# Design review: a nanobody against CysL

The starting design is a nanobody (VHH) with no well-defined placement on its target, the HTH-type transcriptional regulator CysL from Flavobacteriales. All structures and outcomes here are computed predictions, and none has been tested by experiment.

Target sequence: MAALNESFKGSIRLGASTTVAQYVLPKHLALFKKKFPEIQSELKDGNTEHIENLLAESKIDLGIVEGQSKRQNIKYIPFTKDEIVLCTGINNPTIKKTEITLSELQKLPLVIREQGSGSLEVIVSALKNVNVKFSHLNIEMILESSKSIKSYLLHSNAFAFLSVHSIFKELKNNELKIIDIKDLSIERYFYFIIQQGGSNHLKELFLKFMNRDNFKL

Starting nanobody: QVQLVESGGGLVQAGGSLRLSCTASGRTFSKLSMAWFRQAPGKERDRVSAISFTGLLTWYHDSVKGRFTISRDNAKNTVYLQMNSLKPEDTAVYYCAATRRRRPESIEDYDYWGQGTQVTVSS

The two are predicted to dock like this:
Amino acid sequence: MAALNESFKGSIRLGASTTVAQYVLPKHLALFKKKFPEIQSELKDGNTEHIENLLAESKIDLGIVEGQSKRQNIKYIPFTKDEIVLCTGINNPTIKKTEITLSELQKLPLVIREQGSGSLEVIVSALKNVNVKFSHLNIEMILESSKSIKSYLLHSNAFAFLSVHSIFKELKNNELKIIDIKDLSIERYFYFIIQQGGSNHLKELFLKFMNRDNFKL
Amino acid sequence: QVQLVESGGGLVQAGGSLRLSCTASGRTFSKLSMAWFRQAPGKERDRVSAISFTGLLTWYHDSVKGRFTISRDNAKNTVYLQMNSLKPEDTAVYYCAATRRRRPESIEDYDYWGQGTQVTVSS
């Protein structure tokens, strides 16, 4: 049997939005490192706007984000699907039913992400499409990570829109519950982002790895 | 107009496994939330498991949690129920159901139903 001769070396600088960095990408990074142990990787996290800026400034080779805006000179490649749901602590007494109306949503104390968040951008756009102005929501707190938001929800009667990727554990452990909203569903993709003309061959290797059968999208 | 066709039912000994499949006709499978229900003789039809249209969100009845796994393949218009560690209490007719609602709350929210497939678990 011929010896394996694919010995990739070097470094790749990755950036990801906070949801992707915390709940989606780490499993893939562990498997990538296992397959290519001589590639050094680093991951920077931040909101989508920050990661797009790092890419534009050539401070990262490849990014993974969520967002609907398309910046010039950045190529957006679909990676995987996501669903954003309204959730709250399992013991929150404010809503006992499993579905609410858009009118009821506007009265709930909400925790949201910061400006520049891809998740916030997607939520605002989805609400606009059903004629709900974001300024009419009752915003209780702004927190800069899904992890902080989840902790806040567990100690308050607040609600938040979160990626399903970020709450699988809390749903399984019966710590958070999902509240459906009549006539509103929020879907999005996570995207790889690359700068046109960038030349790090390891980004192409990483993209190929992410699309192989063991990571099939 | 969606037609659902179940397969994979049959007789199995306790502790065994079966995999149910449900194939949907039509072009809208990727927009449908899917579920498996079961009905034993003399009992109401109960939801066993559900899966969102993206496949990312699943739900399991407590009686099957840890033993059953729901999944979907949108390219094949198919939803699956992998049933492991089967018990005689799992004996029922299993129905595939679908809805355009993103988070159906009750059996009345499901618009499309298959004809059912019998699962019999013997001791």
């Amino acid at each position: 049997m011929a010896a394996l001769n694919e010995s990739f070396k070097g470094s790749i600088r990755l950036g990801a939005s906070t949801t992707v960095a915390q709940y989606v990408l780490p499993k893939h990074l562990a498997l990538f490192k296992k397959k290519f142990p001589e590639i050094q990787s680093e991951l920077k996290d931040g909101n989508t706007e920050h990661i797009e800026n790092l890419l534009a400034e050539s401070k990262i080779d490849l990014g993974i984000v969520e967002g609907q805006s398309k910046r010039q000179n950045i190529k957006y490649i679909p990676f995987t699907k996501d669903e954003i749901v309204l959730c709250t602590g399992i013991n929150n007494p404010t809503i006992k039913k499993t579905e609410i109306t858009l009118s009821e949503l506007q009265k709930l104390p909400l925790v949201i992400r910061e400006q520049g968040s891809g998740s916030l951008e997607v939520i605002v756009s989805a609400l606009k499409n059903v004629n709900v102005k974001f300024s009419h929501l009752n915003i209780e707190m702004i927190l800069e990570s899904s992890k902080s938001i989840k902790s806040y929800l567990l100690h308050s009667n607040a609600f938040a829109f979160l990626s399903v990727h970020s709450i699988f554990k809390e749903l399984k452990n019966n710590e958070l519950k999902i509240i459906d909203i009549k006539d509103l569903s929020i879907e999005r993709y996570f995207y790889f982002i690359i700068q046109q003309g960038g030349s790090n061959h390891l980004k192409e290797l990483f993209l190929k790895f992410m699309n192989r059968d063991n990571f099939k999208l | 107009q969606v037609q659902l066709v179940e397969s994979g039912g049959g007789l199995v000994q306790a502790g065994g496994s079966l995999r149910l499949s449900c194939t949907a006709s039509g072009r809208t499978f990727s927009k449908l939330s899917m579920a498996w229900f079961r009905q034993a003789p003399g009992k109401e039809r109960d939801r066993v498991s559900a899966i969102s249209f993206t496949g990312l969100l699943t739900w399991y009845h407590d009686s099957v949690k840890g033993r059953f796994t729901i999944s979907r393949d949108n390219a094949k218009n198919t939803v699956y129920l992998q049933m492991n560690s089967l018990k005689p209490e799992d004996t029922a007719v299993y129905y595939c159901a679908a809805t355009r609602r993103r988070r159906p709350e009750s059996i009345e929210d499901y618009d499309y139903w298959g004809q059912g497939t019998q699962v019999t678990v013997s001791s």

Residues are numbered sequentially along each chain, not by an antibody scheme. Each mutant is made from, and compared with, the best design so far, called the reference.

## 1. p.Leu57Phe

According to the structural model, p.Leu57Phe increases binding to the target. The nanobody now settles into a defined position, with Phe57 of CDR2 resting against target Val164, Leu171 and Ile178. These side chains form a hydrophobic patch, and the larger aromatic ring plausibly covers enough of it to hold the loop in place. This mutant becomes the reference.

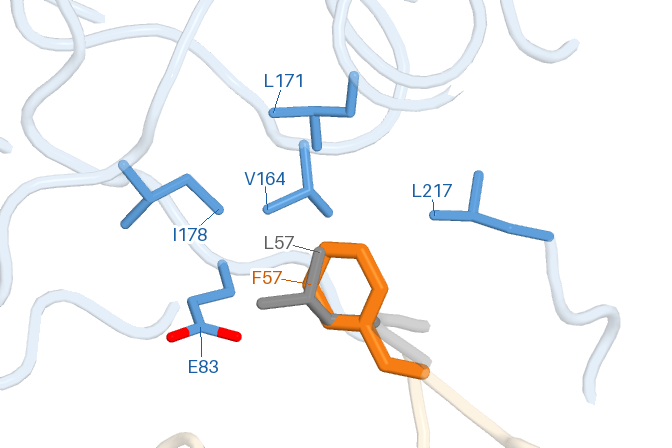
The p.Leu57Phe change, with the old side chain in gray, the new one in orange, and target residues including Val164, Leu171 and Ile178 in blue. Dashes in these pictures mark polar contacts in a single prediction; the description keeps to bonds found in a majority of the models.

## 2. p.Thr54Asn + p.Phe57Leu

If p.Thr54Asn + p.Phe57Leu is applied to the binder, binding is predicted to go up. In CDR2, Thr54 lies against target Lys81, Glu83 and Glu187, whereas Asn54 hydrogen-bonds to Glu83 and Glu187. The restored Leu57 contacts target Val164 and Phe168, giving up the ring's contacts with Leu171 and Ile178.

This mutant differs from the start only by Asn54, so that residue accounts for the advance over the start, probably because its amide is a well-placed donor for the acidic side chains. Whether leucine or phenylalanine is preferable alongside it remains open. Both changes are carried forward.

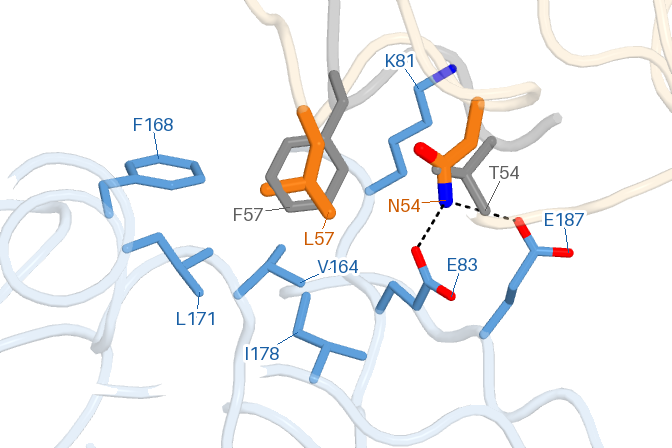
The p.Thr54Asn + p.Phe57Leu changes, with target residues including Glu83, Val164, Phe168 and Glu187.

## 3. p.Arg101Asn + p.Arg103Ser

With p.Arg101Asn + p.Arg103Ser in place, the target is predicted to be engaged far worse than by the reference. In the reference's CDR3, Arg101 only grazes target Thr98, while Arg103 lies against Ile178 and forms a salt bridge with Asp180. The mutant has no reliable placement. Losing the reach and charge of Arg103 is a likely cause, though the changes are not tested separately. Neither is kept.

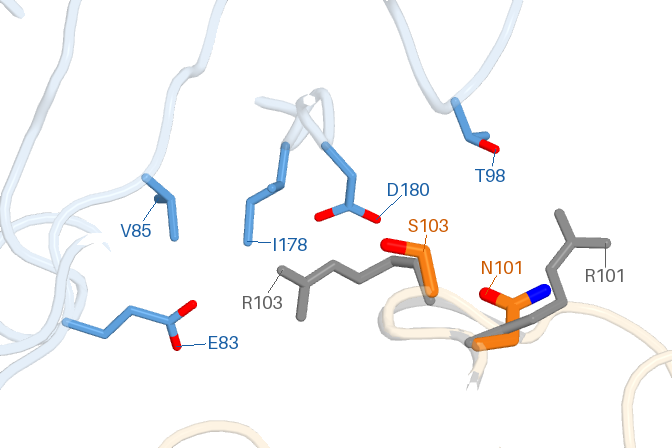
The p.Arg101Asn + p.Arg103Ser mutant laid onto the reference pose, near target Thr98, Ile178 and Asp180.

## 4. p.Asn54His + p.Leu57Ile

The pair p.Asn54His + p.Leu57Ile appears strongly detrimental to predicted binding. It alters both the hydrogen bonding to target Glu83 and Glu187 and the packing against Val164 and Phe168, and no dependable pose remains. Histidine places its donors differently from asparagine, and isoleucine branches closer to the backbone than leucine. Either could spoil the fit, and the reference stands.

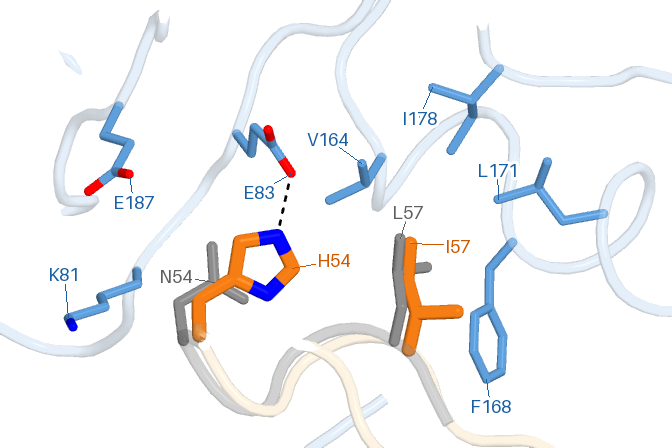
The p.Asn54His + p.Leu57Ile changes beside target Glu83, Val164, Phe168 and Glu187.

## 5. p.Leu56His

After p.Leu56His, the binder is expected to show a large loss in affinity relative to the reference. Leu56 of CDR2 nestles against target Lys81, Asp82, Glu83 and Val164, between a charged strand and the hydrophobic patch. With histidine, the nanobody's position becomes uncertain. Despite its charges, this site seems to want a nonpolar partner for Val164 and the carbon portions of the strand residues. Leucine stays.

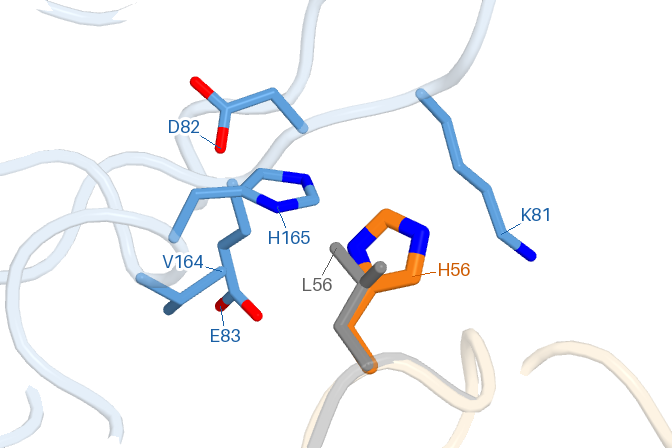
The p.Leu56His mutant overlaid on the reference pose, with target Lys81, Asp82, Glu83 and Val164.

## 6. p.Leu56Lys

In the structural model, p.Leu56Lys sharply decreases binding to the target. Lysine could in principle pair with target Asp82 or Glu83, but the leucine's contacts give way to no convincing arrangement. The cost of partly burying a charge, close to target Lys81, may outweigh any attraction. The change is dropped.

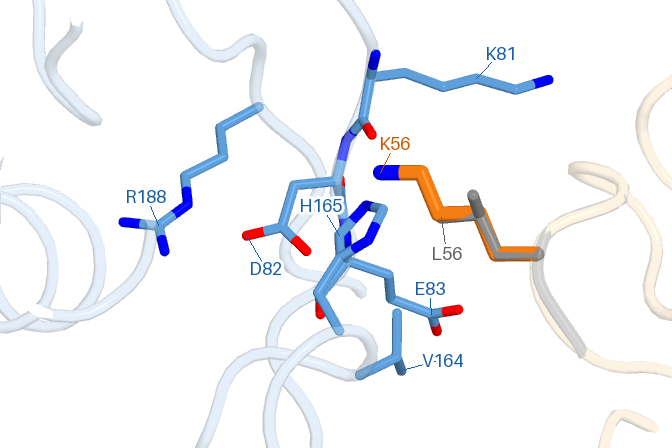
The p.Leu56Lys mutant overlaid on the reference pose, with target Lys81, Asp82, Glu83, Val164 and Arg188.

## 7. p.Asn54Arg

If p.Asn54Arg is applied, predicted binding goes down steeply. Asn54 hydrogen-bonds to target Glu83 and Glu187, and although arginine complements their charge, the mutant finds no settled position. The long side chain probably overshoots a space that a short amide fits. Asn54 is retained.

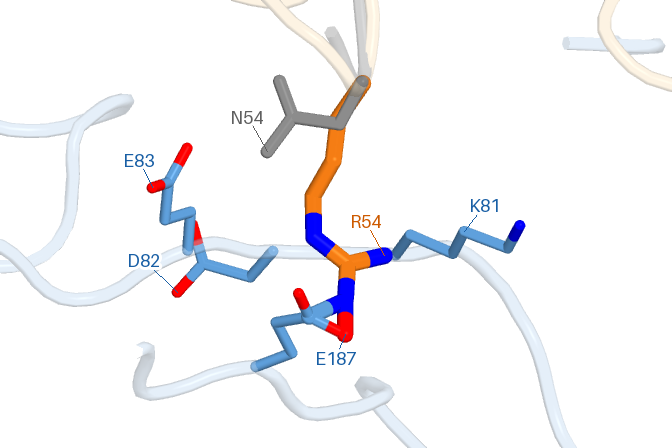
The p.Asn54Arg change among target Lys81, Asp82, Glu83 and Glu187.

## 8. p.Leu57Arg

With p.Leu57Arg in place, modelled engagement of the target is much worse than with the reference. Leu57 sits against target Val164 and Phe168, while the arginine mutant cannot be placed with confidence. A charged guanidinium group is presumably a poor match for this greasy surface. The reference is unchanged.

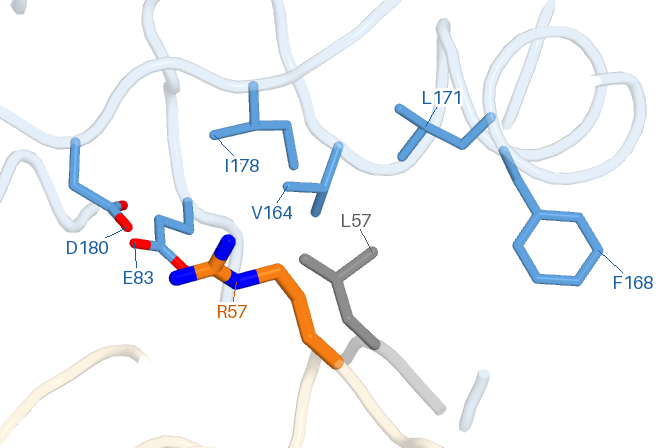
The p.Leu57Arg change, with target residues including Val164, Phe168, Leu171 and Ile178.

## 9. p.Phe53Tyr + p.Asn54Ser + p.Leu57Val

The combination p.Phe53Tyr + p.Asn54Ser + p.Leu57Val appears highly detrimental to computed binding. In the reference, Phe53 of CDR2 lies against target Glu83 and Glu187, Asn54 bonds to the same glutamates, and Leu57 meets Val164 and Phe168. The mutant lacks a defined pose. Serine and valine may be too short to reach their partners, or the tyrosine hydroxyl may not fit, but these effects cannot be separated. None of the changes is kept.

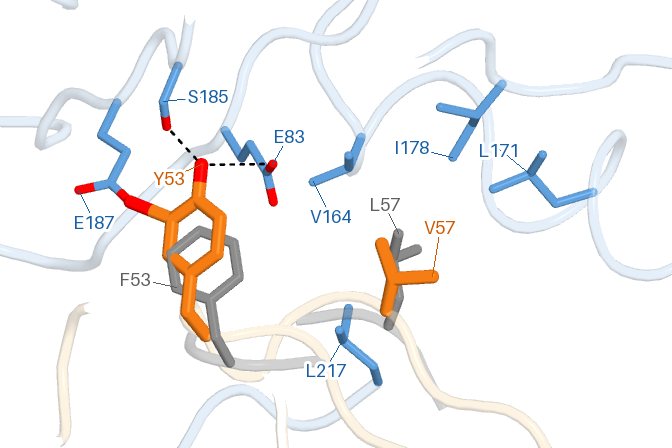
The p.Phe53Tyr and p.Leu57Val changes, with target residues including Glu83, Val164 and Glu187.

## 10. p.Arg102Lys + p.Arg103Trp + p.Asp109Glu

After p.Arg102Lys + p.Arg103Trp + p.Asp109Glu, the binder is predicted to gain affinity over the reference. All three changes lie in CDR3, and the pose shifts. Lys102 preserves the arginine's salt bridge with target Glu83 and hydrogen bond to Ser185, and adds packing against Ile178 and a backbone hydrogen bond to Asp180. Trp103 gives up the salt bridge with target Asp180 and lies against Leu171 and Ile178. Glu109 just brushes target Thr98, where Asp109 has no lasting contact.

Elsewhere, binder Leu57 reaches target Leu171, and binder Arg101 rests against Thr98 and hydrogen-bonds to the backbone of Ile178. Binder Phe53 and Glu105 lose contact with target Glu187 and Thr98, respectively. Fuller coverage of the hydrophobic patch and the new backbone bonds plausibly explain the gain, but no single change can take the credit. This mutant becomes the reference.

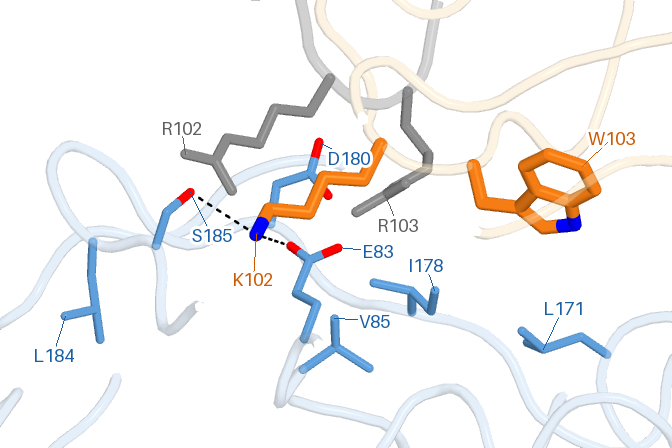
The p.Arg102Lys and p.Arg103Trp changes, with target Glu83, Leu171, Ile178, Asp180 and Ser185.

## 11. p.Leu56Ile + p.Glu105Ile

According to the structural model, p.Leu56Ile + p.Glu105Ile decreases binding. Ile56 touches the same target residues as leucine, and binder Asn54 gains a backbone hydrogen bond to target Lys81. In CDR3, however, Glu105 lies against target Lys177, whereas Ile105 only skims Ile90. Removing an acid beside a lysine may be the cost, or the altered branching at position 56 may be. Both changes are discarded.

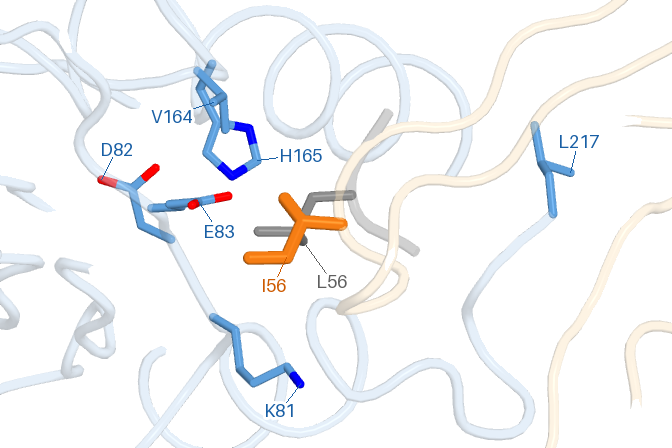
The p.Leu56Ile change beside target Lys81, Asp82, Glu83 and Val164.

## 12. p.Thr58Ile + p.Thr99Ser

If p.Thr58Ile + p.Thr99Ser is applied, binding is expected to go up. Position 58 in CDR2 makes only glancing contact with target Phe168 before and after, and position 99 in CDR3 has no steady partner in either form. Binder Phe53 regains target Glu187, while binder Arg101 loses a salt bridge with Asp180. The contacts do not clearly explain the gain, which may come indirectly from loop shape. Both changes enter the reference.

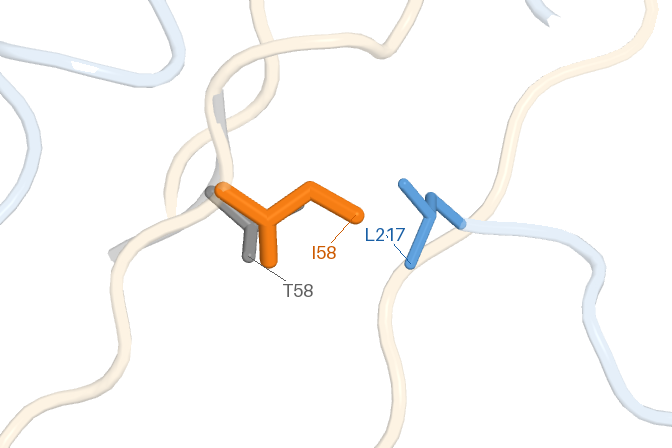
The p.Thr58Ile change, shown with target Leu217.

## 13. p.Leu56Ile + p.Trp103Leu

With p.Leu56Ile + p.Trp103Leu in place, predicted engagement is far worse than with the reference. Ile56 keeps the leucine's partners and adds target Phe168, and Leu103 meets Leu171 and Ile178 as tryptophan does. Binder Leu57 gains target Phe168 and binder Arg101 recovers its salt bridge with Asp180, but binder Glu105 leaves target Lys177.

These contacts hardly account for so large a drop. Leucine may cover the patch less fully than the broad indole ring, although Ile56 could share the blame. The reference stands.

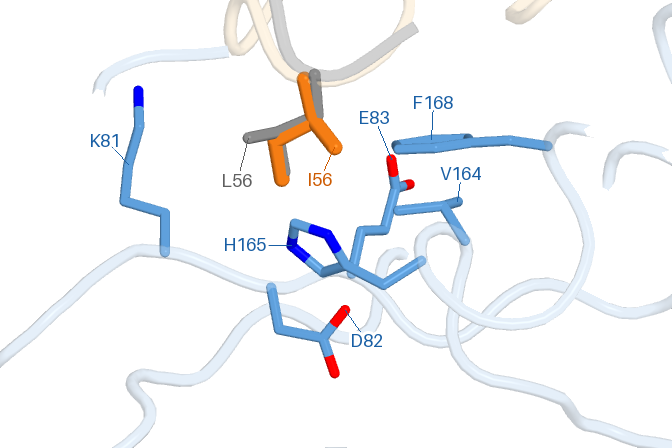
The p.Leu56Ile change, with target Lys81, Asp82, Glu83, Val164 and Phe168.

## 14. p.Phe53Ile + p.Leu56Val

The pair p.Phe53Ile + p.Leu56Val appears severely detrimental to modelled binding. Ile53 loses the ring's contacts with target Glu83 and Glu187. Val56 keeps target Lys81 and Val164 but trades Asp82 and Glu83 for His165 and Phe168. In CDR3, Lys102 gains packing against target Glu83 but loses its bond to Ser185, and Trp103 parts from target Leu171. Smaller, branched side chains seem to loosen CDR2's hold on the acidic residues and disturb the neighboring loop. Neither change is kept.

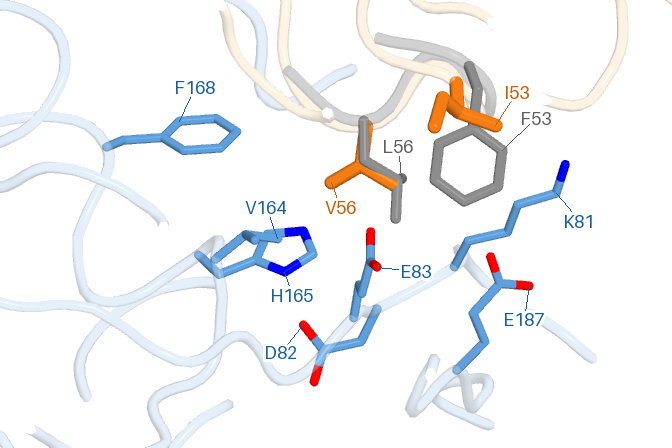
The p.Phe53Ile + p.Leu56Val changes, with target residues including Glu83, His165, Phe168 and Glu187.

## 15. p.Leu56Asn

After p.Leu56Asn, the binder shows a large computed loss in affinity. Leucine's packing against target Lys81, Asp82, Glu83 and Val164 gives way to an uncertain placement. Asparagine is close to leucine in size, which suggests that polarity is the problem, in line with the histidine and lysine mutants. Leu56 stays.

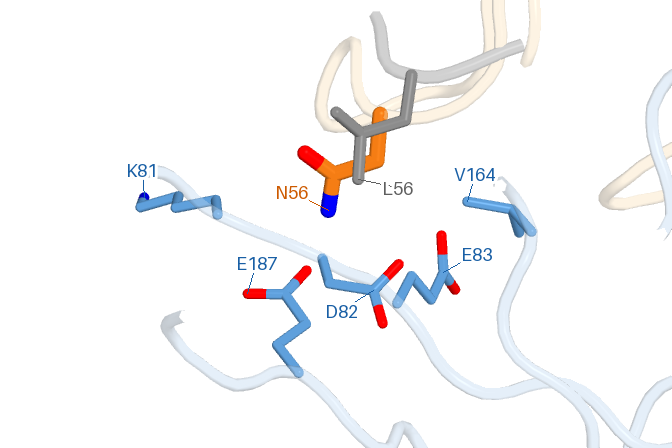
The p.Leu56Asn change among target Lys81, Asp82, Glu83, Val164 and Glu187.

## 16. p.Asn54Thr + p.Ile58Thr

The structural model indicates that p.Asn54Thr + p.Ile58Thr decreases binding. Both changes restore starting residues. Thr54 still hydrogen-bonds to target Glu83 but merely rests against Glu187, and Thr58 grazes Phe168 as isoleucine does. Binder Phe53 loses target Glu187, while binder Arg101 regains its salt bridge with Asp180. A poorer hold on Glu187 is a reasonable explanation, though position 58 may contribute. The reference is retained.

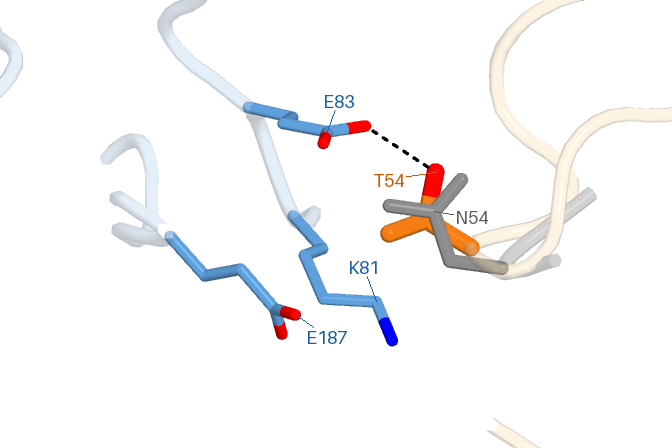
The p.Asn54Thr change, with target Lys81, Glu83 and Glu187.

## 17. p.Phe53Met + p.Asn54His

If p.Phe53Met + p.Asn54His is applied, binding is predicted to go down. Met53 only brushes target Glu83 and Glu187, against which phenylalanine packs. His54 contacts target Lys81, Glu83 and Glu187, but hydrogen-bonds only to Glu187. Binder Leu57 gains target Phe168 and binder Arg101 pairs with Asp180, apparently without offsetting the looser fit at the glutamates. Neither change is adopted.

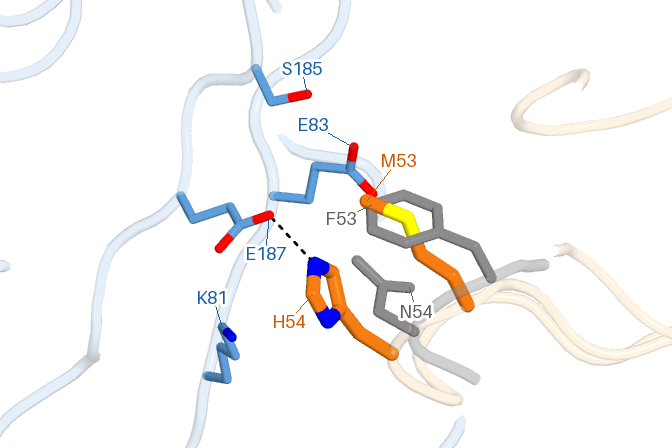
The p.Phe53Met + p.Asn54His changes, with target Lys81, Glu83, Ser185 and Glu187.

## The final design and what the target wants

The best design is mutant 12: QVQLVESGGGLVQAGGSLRLSCTASGRTFSKLSMAWFRQAPGKERDRVSAISFNGLLIWYHDSVKGRFTISRDNAKNTVYLQMNSLKPEDTAVYYCAASRRKWPESIEEYDYWGQGTQVTVSS

It differs from the start by p.Thr54Asn + p.Thr58Ile + p.Thr99Ser + p.Arg102Lys + p.Arg103Trp + p.Asp109Glu. Its predicted binding is far better than the start's, with moderate confidence in the modelled interface.

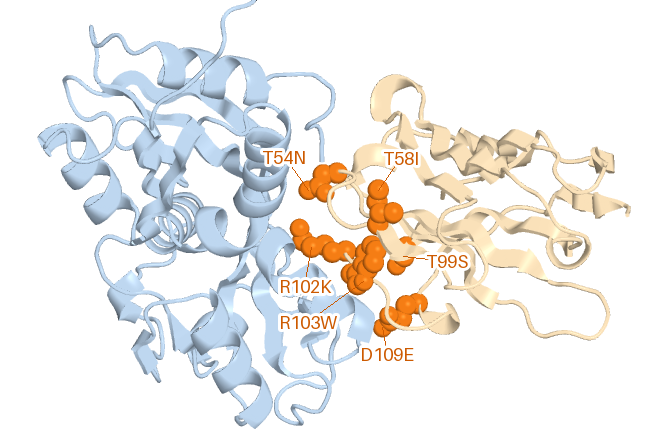
The final complex, with the target in pale blue, the binder in pale orange, and side chains that differ from the start as orange spheres.

The predictions favor a binder that spans the target's acidic Glu83 and Glu187 and its hydrophobic patch of Val164, Leu171 and Ile178. In CDR2, they favor phenylalanine at 53 against the glutamates, asparagine at 54 to hydrogen-bond to them, and leucine at 56. Position 57 suits a sizeable hydrophobic residue, leucine in the final design.

In CDR3, the favored combination has Arg101 bonding to the backbone of target Ile178, Lys102 linking target Glu83, Asp180 and Ser185, Trp103 covering target Leu171 and Ile178, and Glu105 beside target Lys177. Binder Ile58 and Ser99 help as a pair, for unclear reasons. Framework Lys65 lies near the like charge of target Lys172, a possible liability that remains untested.

The predictions disfavor polar or charged residues at binder position 56, and arginine at 54 or 57. Every mutant that replaces Phe53, or puts isoleucine or valine at 56 or 57, also fares worse, although always alongside other changes. In CDR2, close fit and well-placed hydrogen bonds appear to serve better than added positive charge.